# Editing an antibody Fv against a RelE/ParE family toxin

The target is a type II toxin-antitoxin system RelE/ParE family toxin from Eubacteriales: MAYSVIMLPAAEEDYREILRYLDRRFESPQAIRTLNQRLREALENLRETPRMYAFSTDEVLRQRGYHKFLIGNYVVLFQIDETNQVVEIYRIFHGSQNYAKYL

The starting Fv, numbered sequentially along its heavy (H:) and light (L:) chains: VH: EVKLVESGGGLVQPGGSLRLACATSGFNFKYFVMSWVRQPPGKALEWLGFIRAEYRGSTTEYSASVKGRFTISRDNSQSSLYLQMNTLRAEDSATYYCARYAEWLFWNLEYWGQGTLVTVSA VL: DIVMTQSPSSLAVSAGEKVTMNCKSSQSLLDKALQEYQLAWYQQKPGQSPKLLIYWADGRASGVPDRFTGSGSGTDFALTISSVQAEDLAVYYCKQSLNGITFGGGTKLEIK

This is the structural model for those sequences.
């Protein structure tokens, strides 16, 4: 059973900003390519077994219906639409952010 | 299993019109970017355009070679992609493929149909 | 428009040999936001539709054997098959997706 995985516009912009930050701070294409690889691997896991990450959900975010996984120091927030078999990636934040306020 | 099946190809006279269809199954069609790509016999692949997913407004973009003559559309309730071809010319003779893009950030054509042949001749 | 040029147009080798085919673009294919090259390789076996082999210049698509390796940067890219198998008989296309989509003219690989 495979899910469709989509990245909502806000999450796409979050990720682009992260890549811009990594470029400015580290000036290393390898750091960006490593993050791209980790994200791709996670998206493949979401297609097959999206609930593998449900047990890592923050208590507050879990009550609001969010699941999460990590890529490096970044938290990827998503919801599972079981009716349509879709995983919707809502936002991506740095792990040090108080991101619950922005949801 | 992801499946893409093109239909509607055939023989048509220059100046004529033809509508191709691509029936899809095995994935949630409305969430995916789709393309048409053609290949004249014995020649290279030529990208024709794409149509964005429903949540992106189903907007289209076309190659210069077909812009103004070809229209890509989708029917998400039928999981079907269409190519309307108008003002056909001999150089439009080709096998026409529909293809599904990989998920976001990729812009790569991960799944392809078997193709449908269009022949434009007097 | 970005022009994609492949070379050679065709080649024939014996099974087990190493082959390299080249793809050049008229401008850099670096996507600065992604820090990836928007360059892919496709395989088309006789009578079949194309199949994605390589994405982002050097990323191997799912199910593609290890003998296929993409490389290159900027405007110069290559596909290498380390030990050619009989089933690798195909035309290989490079494709850019940085600005629109353009396929190269193809490299036909024959196996003796």
């Amino acid at each position: 059973m495979a899910y469709s995985v989509i990245m909502l516009p806000a999450a796409e912009e979050d990720y682009r900003e992260i890549l811009r930050y990594l470029d400015r701070r580290f000036e290393s294409p390898q750091a960006i390519r490593t993050l791209n690889q980790r994200l791709r691997e996670a998206l493949e896991n979401l297609r097959e077994t999206p609930r593998m990450y449900a047990f890592s959900t923050d208590e507050v975010l879990r009550q609001r219906g969010y699941h999460k996984f990590l890529i490096g120091n970044y938290v990827v927030l998503f919801q599972i639409d079981e009716t349509n078999q879709v995983v919707e990636i809502y936002r991506i934040f740095h792990g040090s952010q108080n991101y619950a306020k922005y949801l | 299993e992801v499946k893409l099946v093109e239909s509607g190809g055939g023989l048509v006279q220059p100046g004529g019109s033809l509508r191709l269809a691509c029936a899809t199954s095995g994935f949630n069609f409305k969430y995916f970017v789709m393309s048409w790509v053609r290949q004249p016999p014995g020649k290279a692949l030529e990208w024709l355009g794409f149509i964005r997913a429903e949540y992106r407004g189903s907007t289209t973009e076309y190659s210069a070679s077909v812009k103004g003559r070809f229209t890509i559309s989708r029917d998400n309730s039928q999981s079907s992609l269409y190519l309307q071809m108008n003002t056909l010319r001999a150089e439009d003779s080709a096998t026409y493929y529909c293809a599904r893009y990989a998920e976001w950030l990729f812009w790569n054509l991960e799944y392809w149909g078997q193709g449908t042949l269009v022949t434009v001749s007097a | 428009d970005i022009v994609m040029t492949q070379s050679p147009s065709s080649l024939a080798v014996s099974a087990g040999e190493k082959v390299t085919m080249n793809c050049k673009s008229s401008q850099s294919l670096l996507d600065k936001a992604l820090q990836e090259y928007q360059l892919a390789w496709y395989q088309q076996k006789p009578g079949q539709s194309p199949k994605l082999l390589i994405y982002w210049a050097d990323g191997r698509a799912s199910g593609v054997p290890d003998r296929f390796t993409g490389s290159g940067s900027g405007t110069d890219f290559a596909l290498t098959i380390s030990s050619v198998q009989a089933e690798d008989l195909a035309v290989y296309y490079c494709k850019q997706s940085l600005n629109g989509i353009t396929f190269g003219g193809g490299t036909k690989l024959e196996i003796k």

All structures and binding effects described here are computed predictions, and none is a measurement.

## H:N28S+L:E36K

The H:N28S+L:E36K variant, set against the starting parent, is predicted to be a far weaker binder. In the parent, H:N28 in CDR-H1 hydrogen-bonds to the backbone of target N84 and rests on V86 (unprefixed residues are the target's). L:E36 in CDR-L1 lies against R33 and hydrogen-bonds to N36. The variant has no reliable modelled pose, but serine may fall short of N84, and lysine may repel R33.

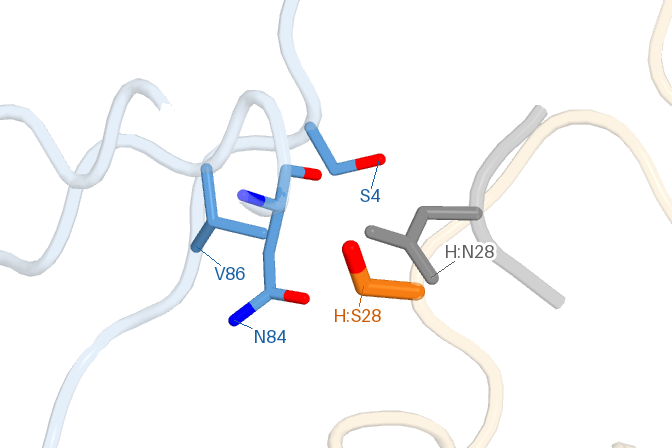
H:N28S near target S4, N84 and V86, with the old side chain gray, the new one orange and target residues blue. In every panel, a dashed line is a polar contact in that particular model; the text counts only contacts that most of the models share.

## L:L34D+L:E36A

Prediction places L:L34D+L:E36A far below the parent. L:L34 in CDR-L1 binds N36 through its backbone, which aspartate could in principle still do. Alanine, however, cannot supply the side-chain hydrogen bond of L:E36. With no dependable pose, the cost cannot be divided between that loss and the new charge at L:34.

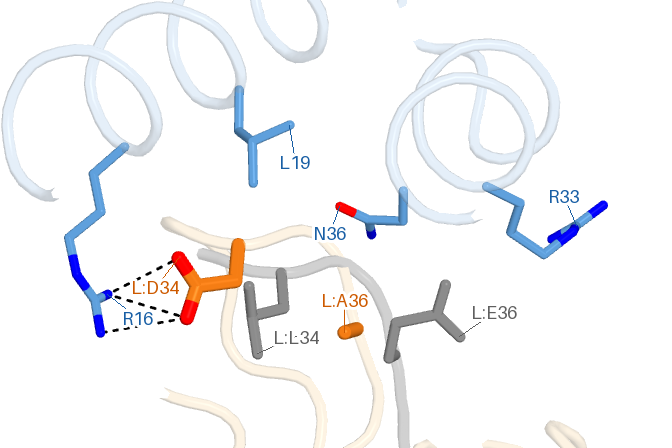
L:L34D+L:E36A with target R16, L19, R33 and N36.

## H:E103Q+L:A33Y

For H:E103Q+L:A33Y, predicted affinity is lower than the parent's. H:E103 in CDR-H3 forms a salt bridge with R47, while L:A33 in CDR-L1 only grazes L19. The new pose is uncertain. Glutamine keeps the shape of glutamate but removes the charge, and tyrosine may crowd the helix carrying L19.

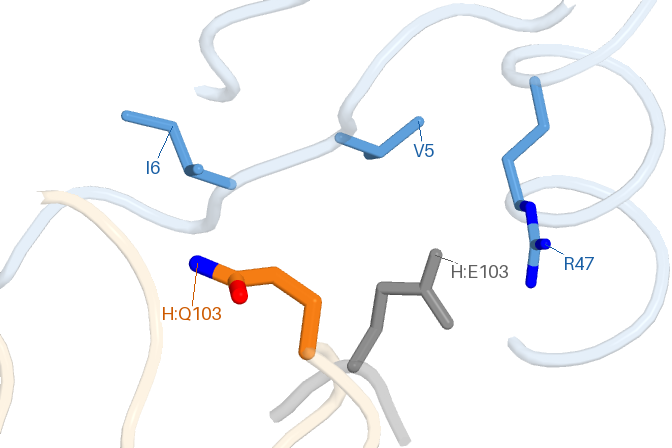
H:E103Q with target V5, I6 and R47.

## H:Y55P+L:L34F

After H:Y55P+L:L34F, the binder is expected to bind about as before. L:F34 keeps the backbone bond to N36 and spreads its ring over helical Y15, R16 and L19. In CDR-H2, proline gives up the packing of H:Y55 on I6 and merely brushes P9. The L:E36 contact with R33 and the L:Y55 hydrogen bond to R40 also go, while L:W56 gains R40. Gains and losses may cancel, and the parent stays.

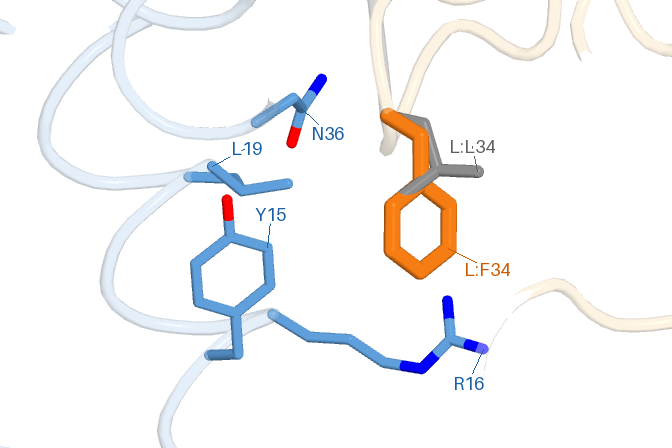
L:L34F with target Y15, R16, L19 and N36.

## H:Y31H+H:F32Y

The H:Y31H+H:F32Y variant is a weaker predicted binder than the parent. These CDR-H1 rings cover the target's strands, H:Y31 on I6 and V86, and H:F32 on S4. No trustworthy pose emerges, though the smaller, more polar histidine plausibly suits that nonpolar patch less well.

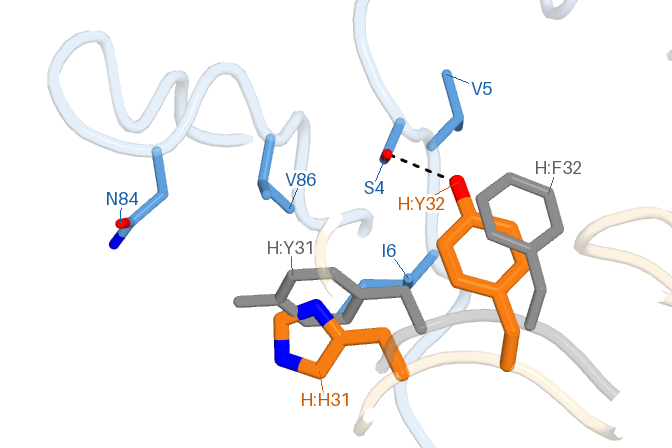
H:Y31H+H:F32Y with target S4, V5, I6, N84 and V86.

## H:Y31F+L:Q35E

Modelling puts H:Y31F+L:Q35E far below the parent. Phenylalanine retains the ring that covers I6 and V86, removing only a hydroxyl. Glutamate introduces a charge where L:Q35, in CDR-L1, lies against hydrophobic I32. That mismatch is a possible cause, but the pose is too uncertain to show it.

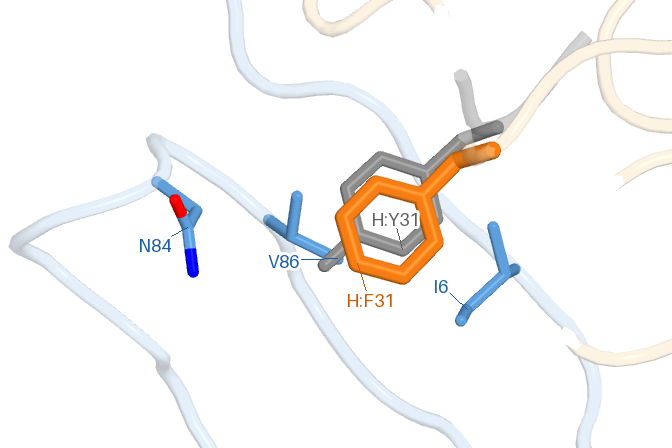
H:Y31F with target I6, N84 and V86.

## H:N28S+H:E103K

With H:N28S+H:E103K, computed affinity is much lower than the parent's. Serine again shortens the side chain that reaches N84, and lysine replaces the salt-bridge partner of R47 with a like charge. There is no reliable pose to inspect, but both variants that remove the H:103 acid fare poorly, suggesting that the charge matters.

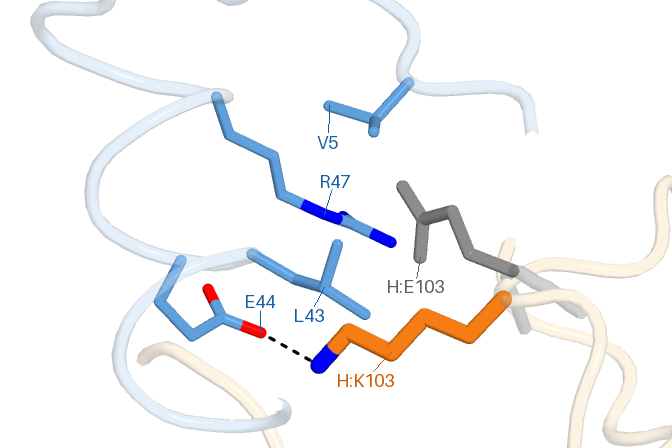
H:E103K with target V5, L43, E44 and R47.

## H:L105F+L:G59I

After H:L105F+L:G59I, the binder is predicted to bind tighter. L:G59 in CDR-L2 has no lasting target contact, whereas isoleucine lies against R40, whose long side chain offers nonpolar surface. Meanwhile, H:105 in CDR-H3 loses its Y15 contact with no stable replacement in this model, and L:Y55 loses its hydrogen bond to R40. The contacts therefore explain the gain only partly. Both edits enter the parent.

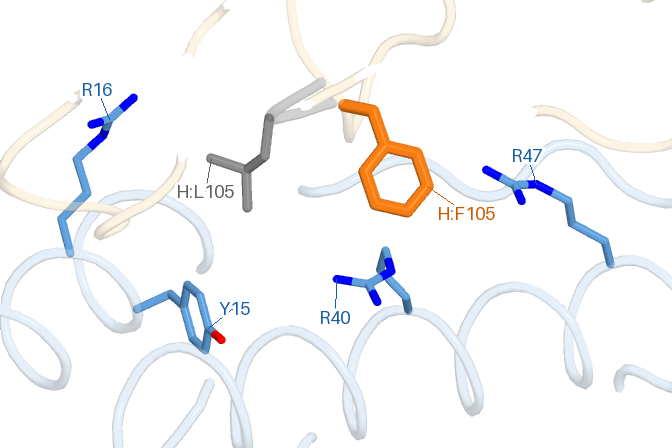
H:L105F with target Y15, R16, R40 and R47.

## H:Y31W+L:I59F

The H:Y31W+L:I59F variant, compared with the new parent, is modelled as a weaker binder. Tryptophan still covers I6 and V86, and L:F59 touches Q37 as well as R40. L:E36 even gains a salt bridge to R33, and L:Y55 recovers its bond to R40. These contacts do not explain the decline: a richer interface on paper need not be a better one.

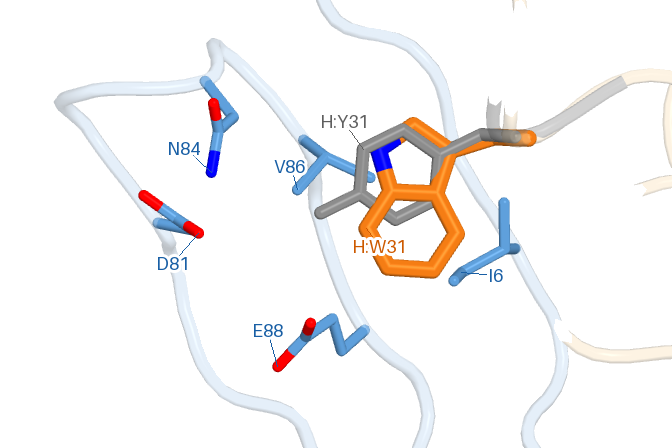
H:Y31W with target I6, D81, N84, V86 and E88.

## H:Y55F+H:R56Y

Prediction leaves H:Y55F+H:R56Y level with the parent. In CDR-H2, H:F55 keeps I6 and P9 but lets go of L8. H:Y56 stays on P9, trading the arginine's salt bridge to E12 for a hydrogen bond and dropping its bond to the M7 backbone. A neutral donor seems an adequate partner for E12. The parent is unchanged.

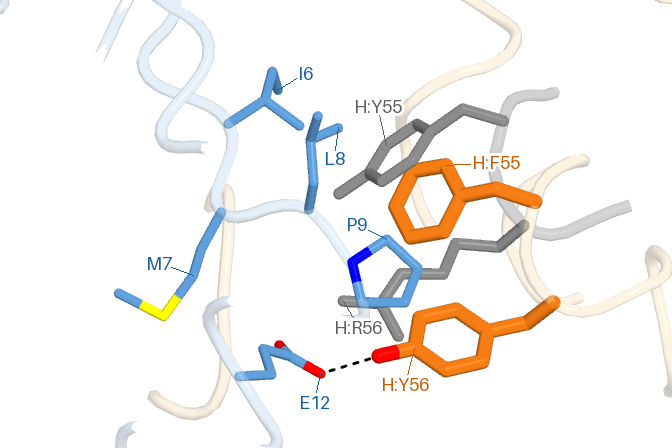
H:Y55F+H:R56Y with target I6, M7, L8, P9 and E12.

## H:Y31V+L:E36L

For H:Y31V+L:E36L, expected affinity falls below the parent's. The short valine reaches I6 but not V86. Leucine leaves R33 and, unable to hydrogen-bond through its side chain, only skims N36. H:W104 also loses L39. Every variant replacing L:E36 has a weaker prediction, which suggests a role for the acid, although each carries a second edit.

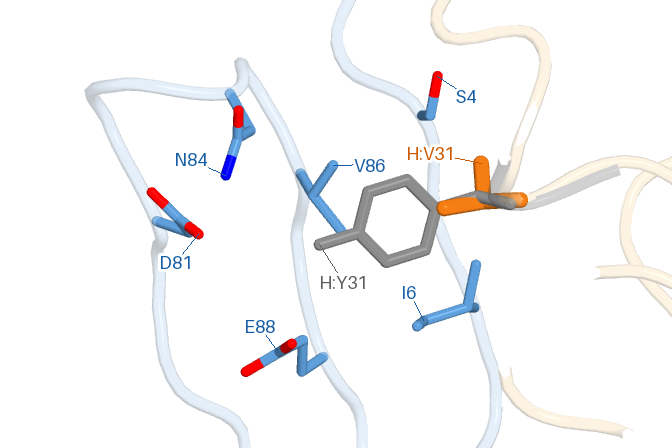
H:Y31V with target S4, I6, D81, N84, V86 and E88.

## H:R56Y+L:L34F

After H:R56Y+L:L34F, modelled binding is tighter. H:Y56 again rests on P9 and hydrogen-bonds to E12 in place of the salt bridge. L:F34 adds packing on Y15, R16 and L19 while retaining its backbone bond to N36. Elsewhere, H:N28 gains V86, H:E110 pairs with R47, and H:W104 leaves M7.

Each edit appeared earlier in a level variant that also replaced H:Y55. Keeping that tyrosine may let the added helix coverage pay off, though neither edit is isolated. Both are carried forward.

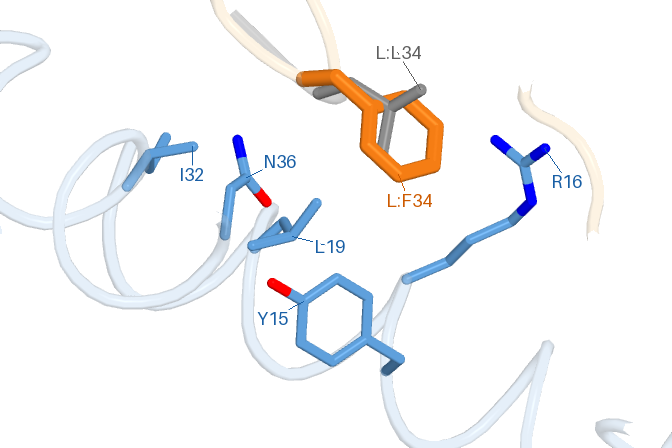
L:L34F with target Y15, R16, L19, I32 and N36.

## H:F32Y+L:A33P

The H:F32Y+L:A33P variant is predicted to be equivalent to the parent. H:Y32 gains a hydrogen bond to S4 but loses I6, and H:W104 bonds to the V5 backbone. Proline, like alanine, has only glancing contact with L19 and I32. Polar gains apparently offset lost packing, and neither edit is kept.

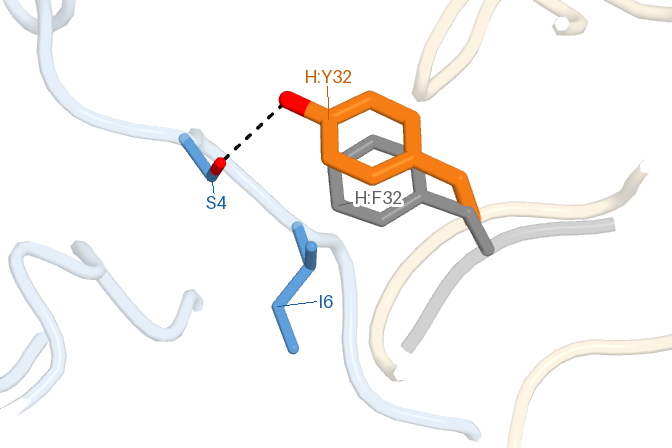
H:F32Y with target S4 and I6.

## H:Y31F+H:F106W

Modelling sets H:Y31F+H:F106W level with the parent, which stays. H:F31 keeps I6 and V86 but lacks the hydroxyl with which H:Y31 now bonds to E88, and H:F32 slips off I6. In CDR-H3, H:W106 lies on R40 as phenylalanine does. Tolerance of H:Y31F here casts suspicion on L:Q35E in their earlier pairing, although the parent has since changed.

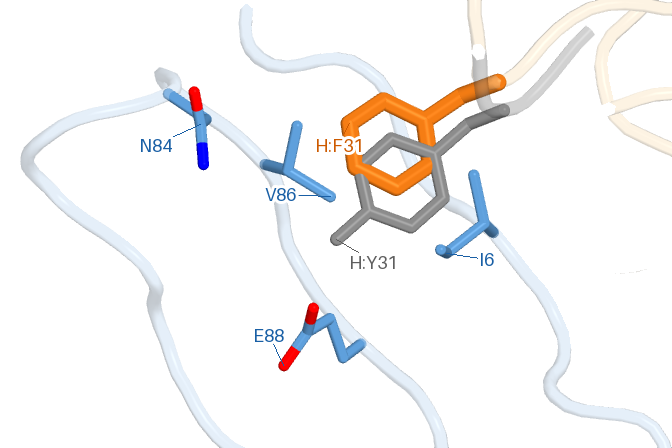
H:Y31F with target I6, N84, V86 and E88.

## H:Y55W+H:W104N

With H:Y55W+H:W104N, predicted affinity is similar to the parent's. H:W55 keeps I6 and P9 and reaches L8. In CDR-H3, H:N104 abandons L43, instead touching M7 and hydrogen-bonding to its backbone and to E12. H:F105 gains R16, and H:F106 takes over L43, perhaps compensating for the missing ring. The parent is retained.

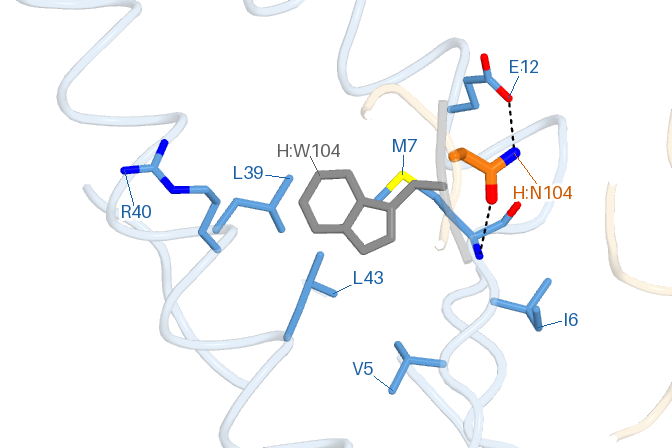
H:W104N with target V5, I6, M7, E12, L39, R40 and L43.

## H:F32R+H:F105E

After H:F32R+H:F105E, the binder is expected to bind more loosely. In the current parent, H:F105 sits against M7, E12 and Y15. Glutamate holds none of these, perhaps repelled by E12 and ill suited to the nonpolar surface. H:R32 exchanges packing on S4 and I6 for faint contact with S4 and V5. H:Y31 also loses its E88 bond, and H:W104 reaching Y15 appears insufficient compensation.

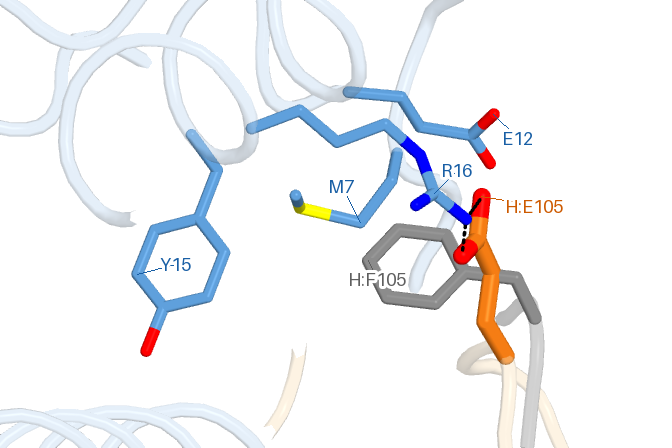
H:F105E with target M7, E12, Y15 and R16.

## H:W104Y+L:A33V

The H:W104Y+L:A33V variant, set against the parent, is a stronger predicted binder. H:Y104 preserves the packing on L43 and adds a hydrogen bond to R47, although R47 loses its salt bridge to H:E110. Valine turns the light touch of L:A33 into real packing on R16 and L19. Its modest, branched bulk may fill space that alanine and proline leave open, without tyrosine's size. Either edit could contribute, and both join the parent.

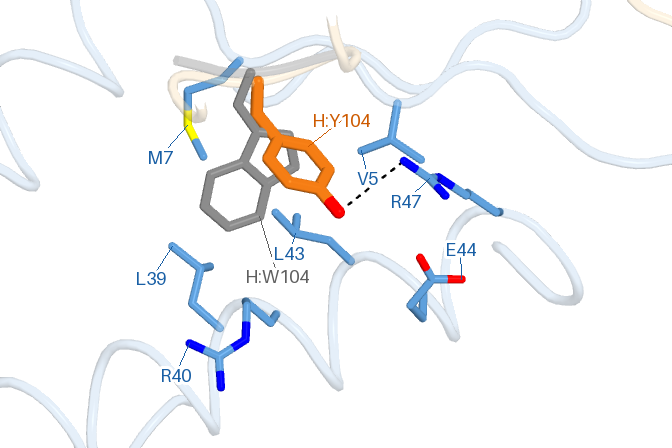
H:W104Y with target V5, M7, L39, R40, L43, E44 and R47.

## H:Y56R+H:F105M

Prediction places H:Y56R+H:F105M level with the parent. Arginine keeps P9 and restores the salt bridge to E12. Methionine retains E12 but loses the ring's contacts with M7, Y15 and L39. H:E103 gains packing on R47, while H:Y31 loses its E88 bond. The restored charge pair may balance the lost coverage, and the parent stands.

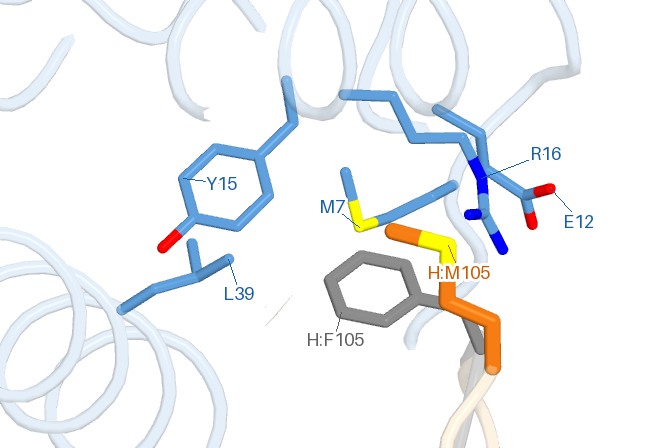
H:F105M with target M7, E12, Y15, R16 and L39.

## The resulting design

The best design carries H:R56Y+H:W104Y+H:L105F+L:A33V+L:L34F+L:G59I. It has a confidently modelled interface and is predicted to bind far better than the starting Fv.

Its sequence is: VH: EVKLVESGGGLVQPGGSLRLACATSGFNFKYFVMSWVRQPPGKALEWLGFIRAEYYGSTTEYSASVKGRFTISRDNSQSSLYLQMNTLRAEDSATYYCARYAEYFFWNLEYWGQGTLVTVSA VL: DIVMTQSPSSLAVSAGEKVTMNCKSSQSLLDKVFQEYQLAWYQQKPGQSPKLLIYWADIRASGVPDRFTGSGSGTDFALTISSVQAEDLAVYYCKQSLNGITFGGGTKLEIK

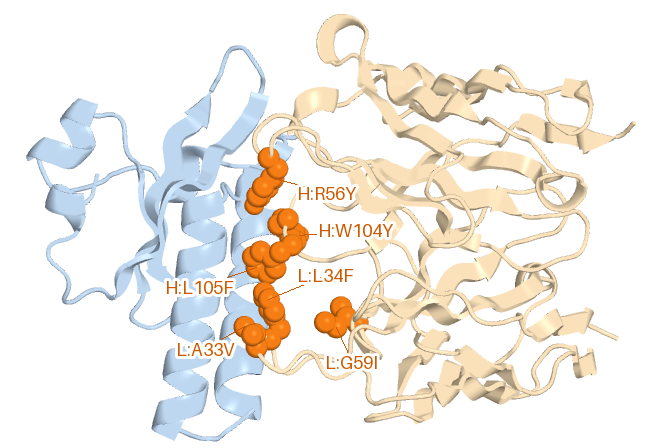
The final complex, with the target pale blue, the binder pale orange and side chains that differ from the start as orange spheres.

## What this target wants from a binder

The predictions favor nonpolar coverage of the helical surface: valine at L:33 and phenylalanine at L:34 over R16 and L19, with the ring also reaching Y15. At H:105, phenylalanine covers M7, Y15 and L39, though methionine is tolerated alongside H:R56. A ring at H:106 covers R40. Isoleucine at L:59 arrives with a predicted gain, but its R40 contact is not evident in the final model.

Along the strands and adjoining residues, the models favor tyrosine or phenylalanine at H:31 and H:32, around S4 and I6, and a ring at H:55 over I6, L8 and P9.

The favored polar partners are H:E103 and H:Y104 for R47, L:E36 for R33 and N36, tyrosine or arginine at H:56 for E12, and H:N28 for the N84 backbone. L:Q35 supplies a neutral side chain beside I32.

The predictions disfavor removing the acids at H:103 and L:36, shortening H:28, or introducing charge at H:32, H:105, L:34 or L:35. Histidine, valine and tryptophan at H:31, tyrosine at L:33 and phenylalanine at L:59 also occur only in variants predicted to be weaker. Because every variant pairs two edits, each single-position preference remains an inference.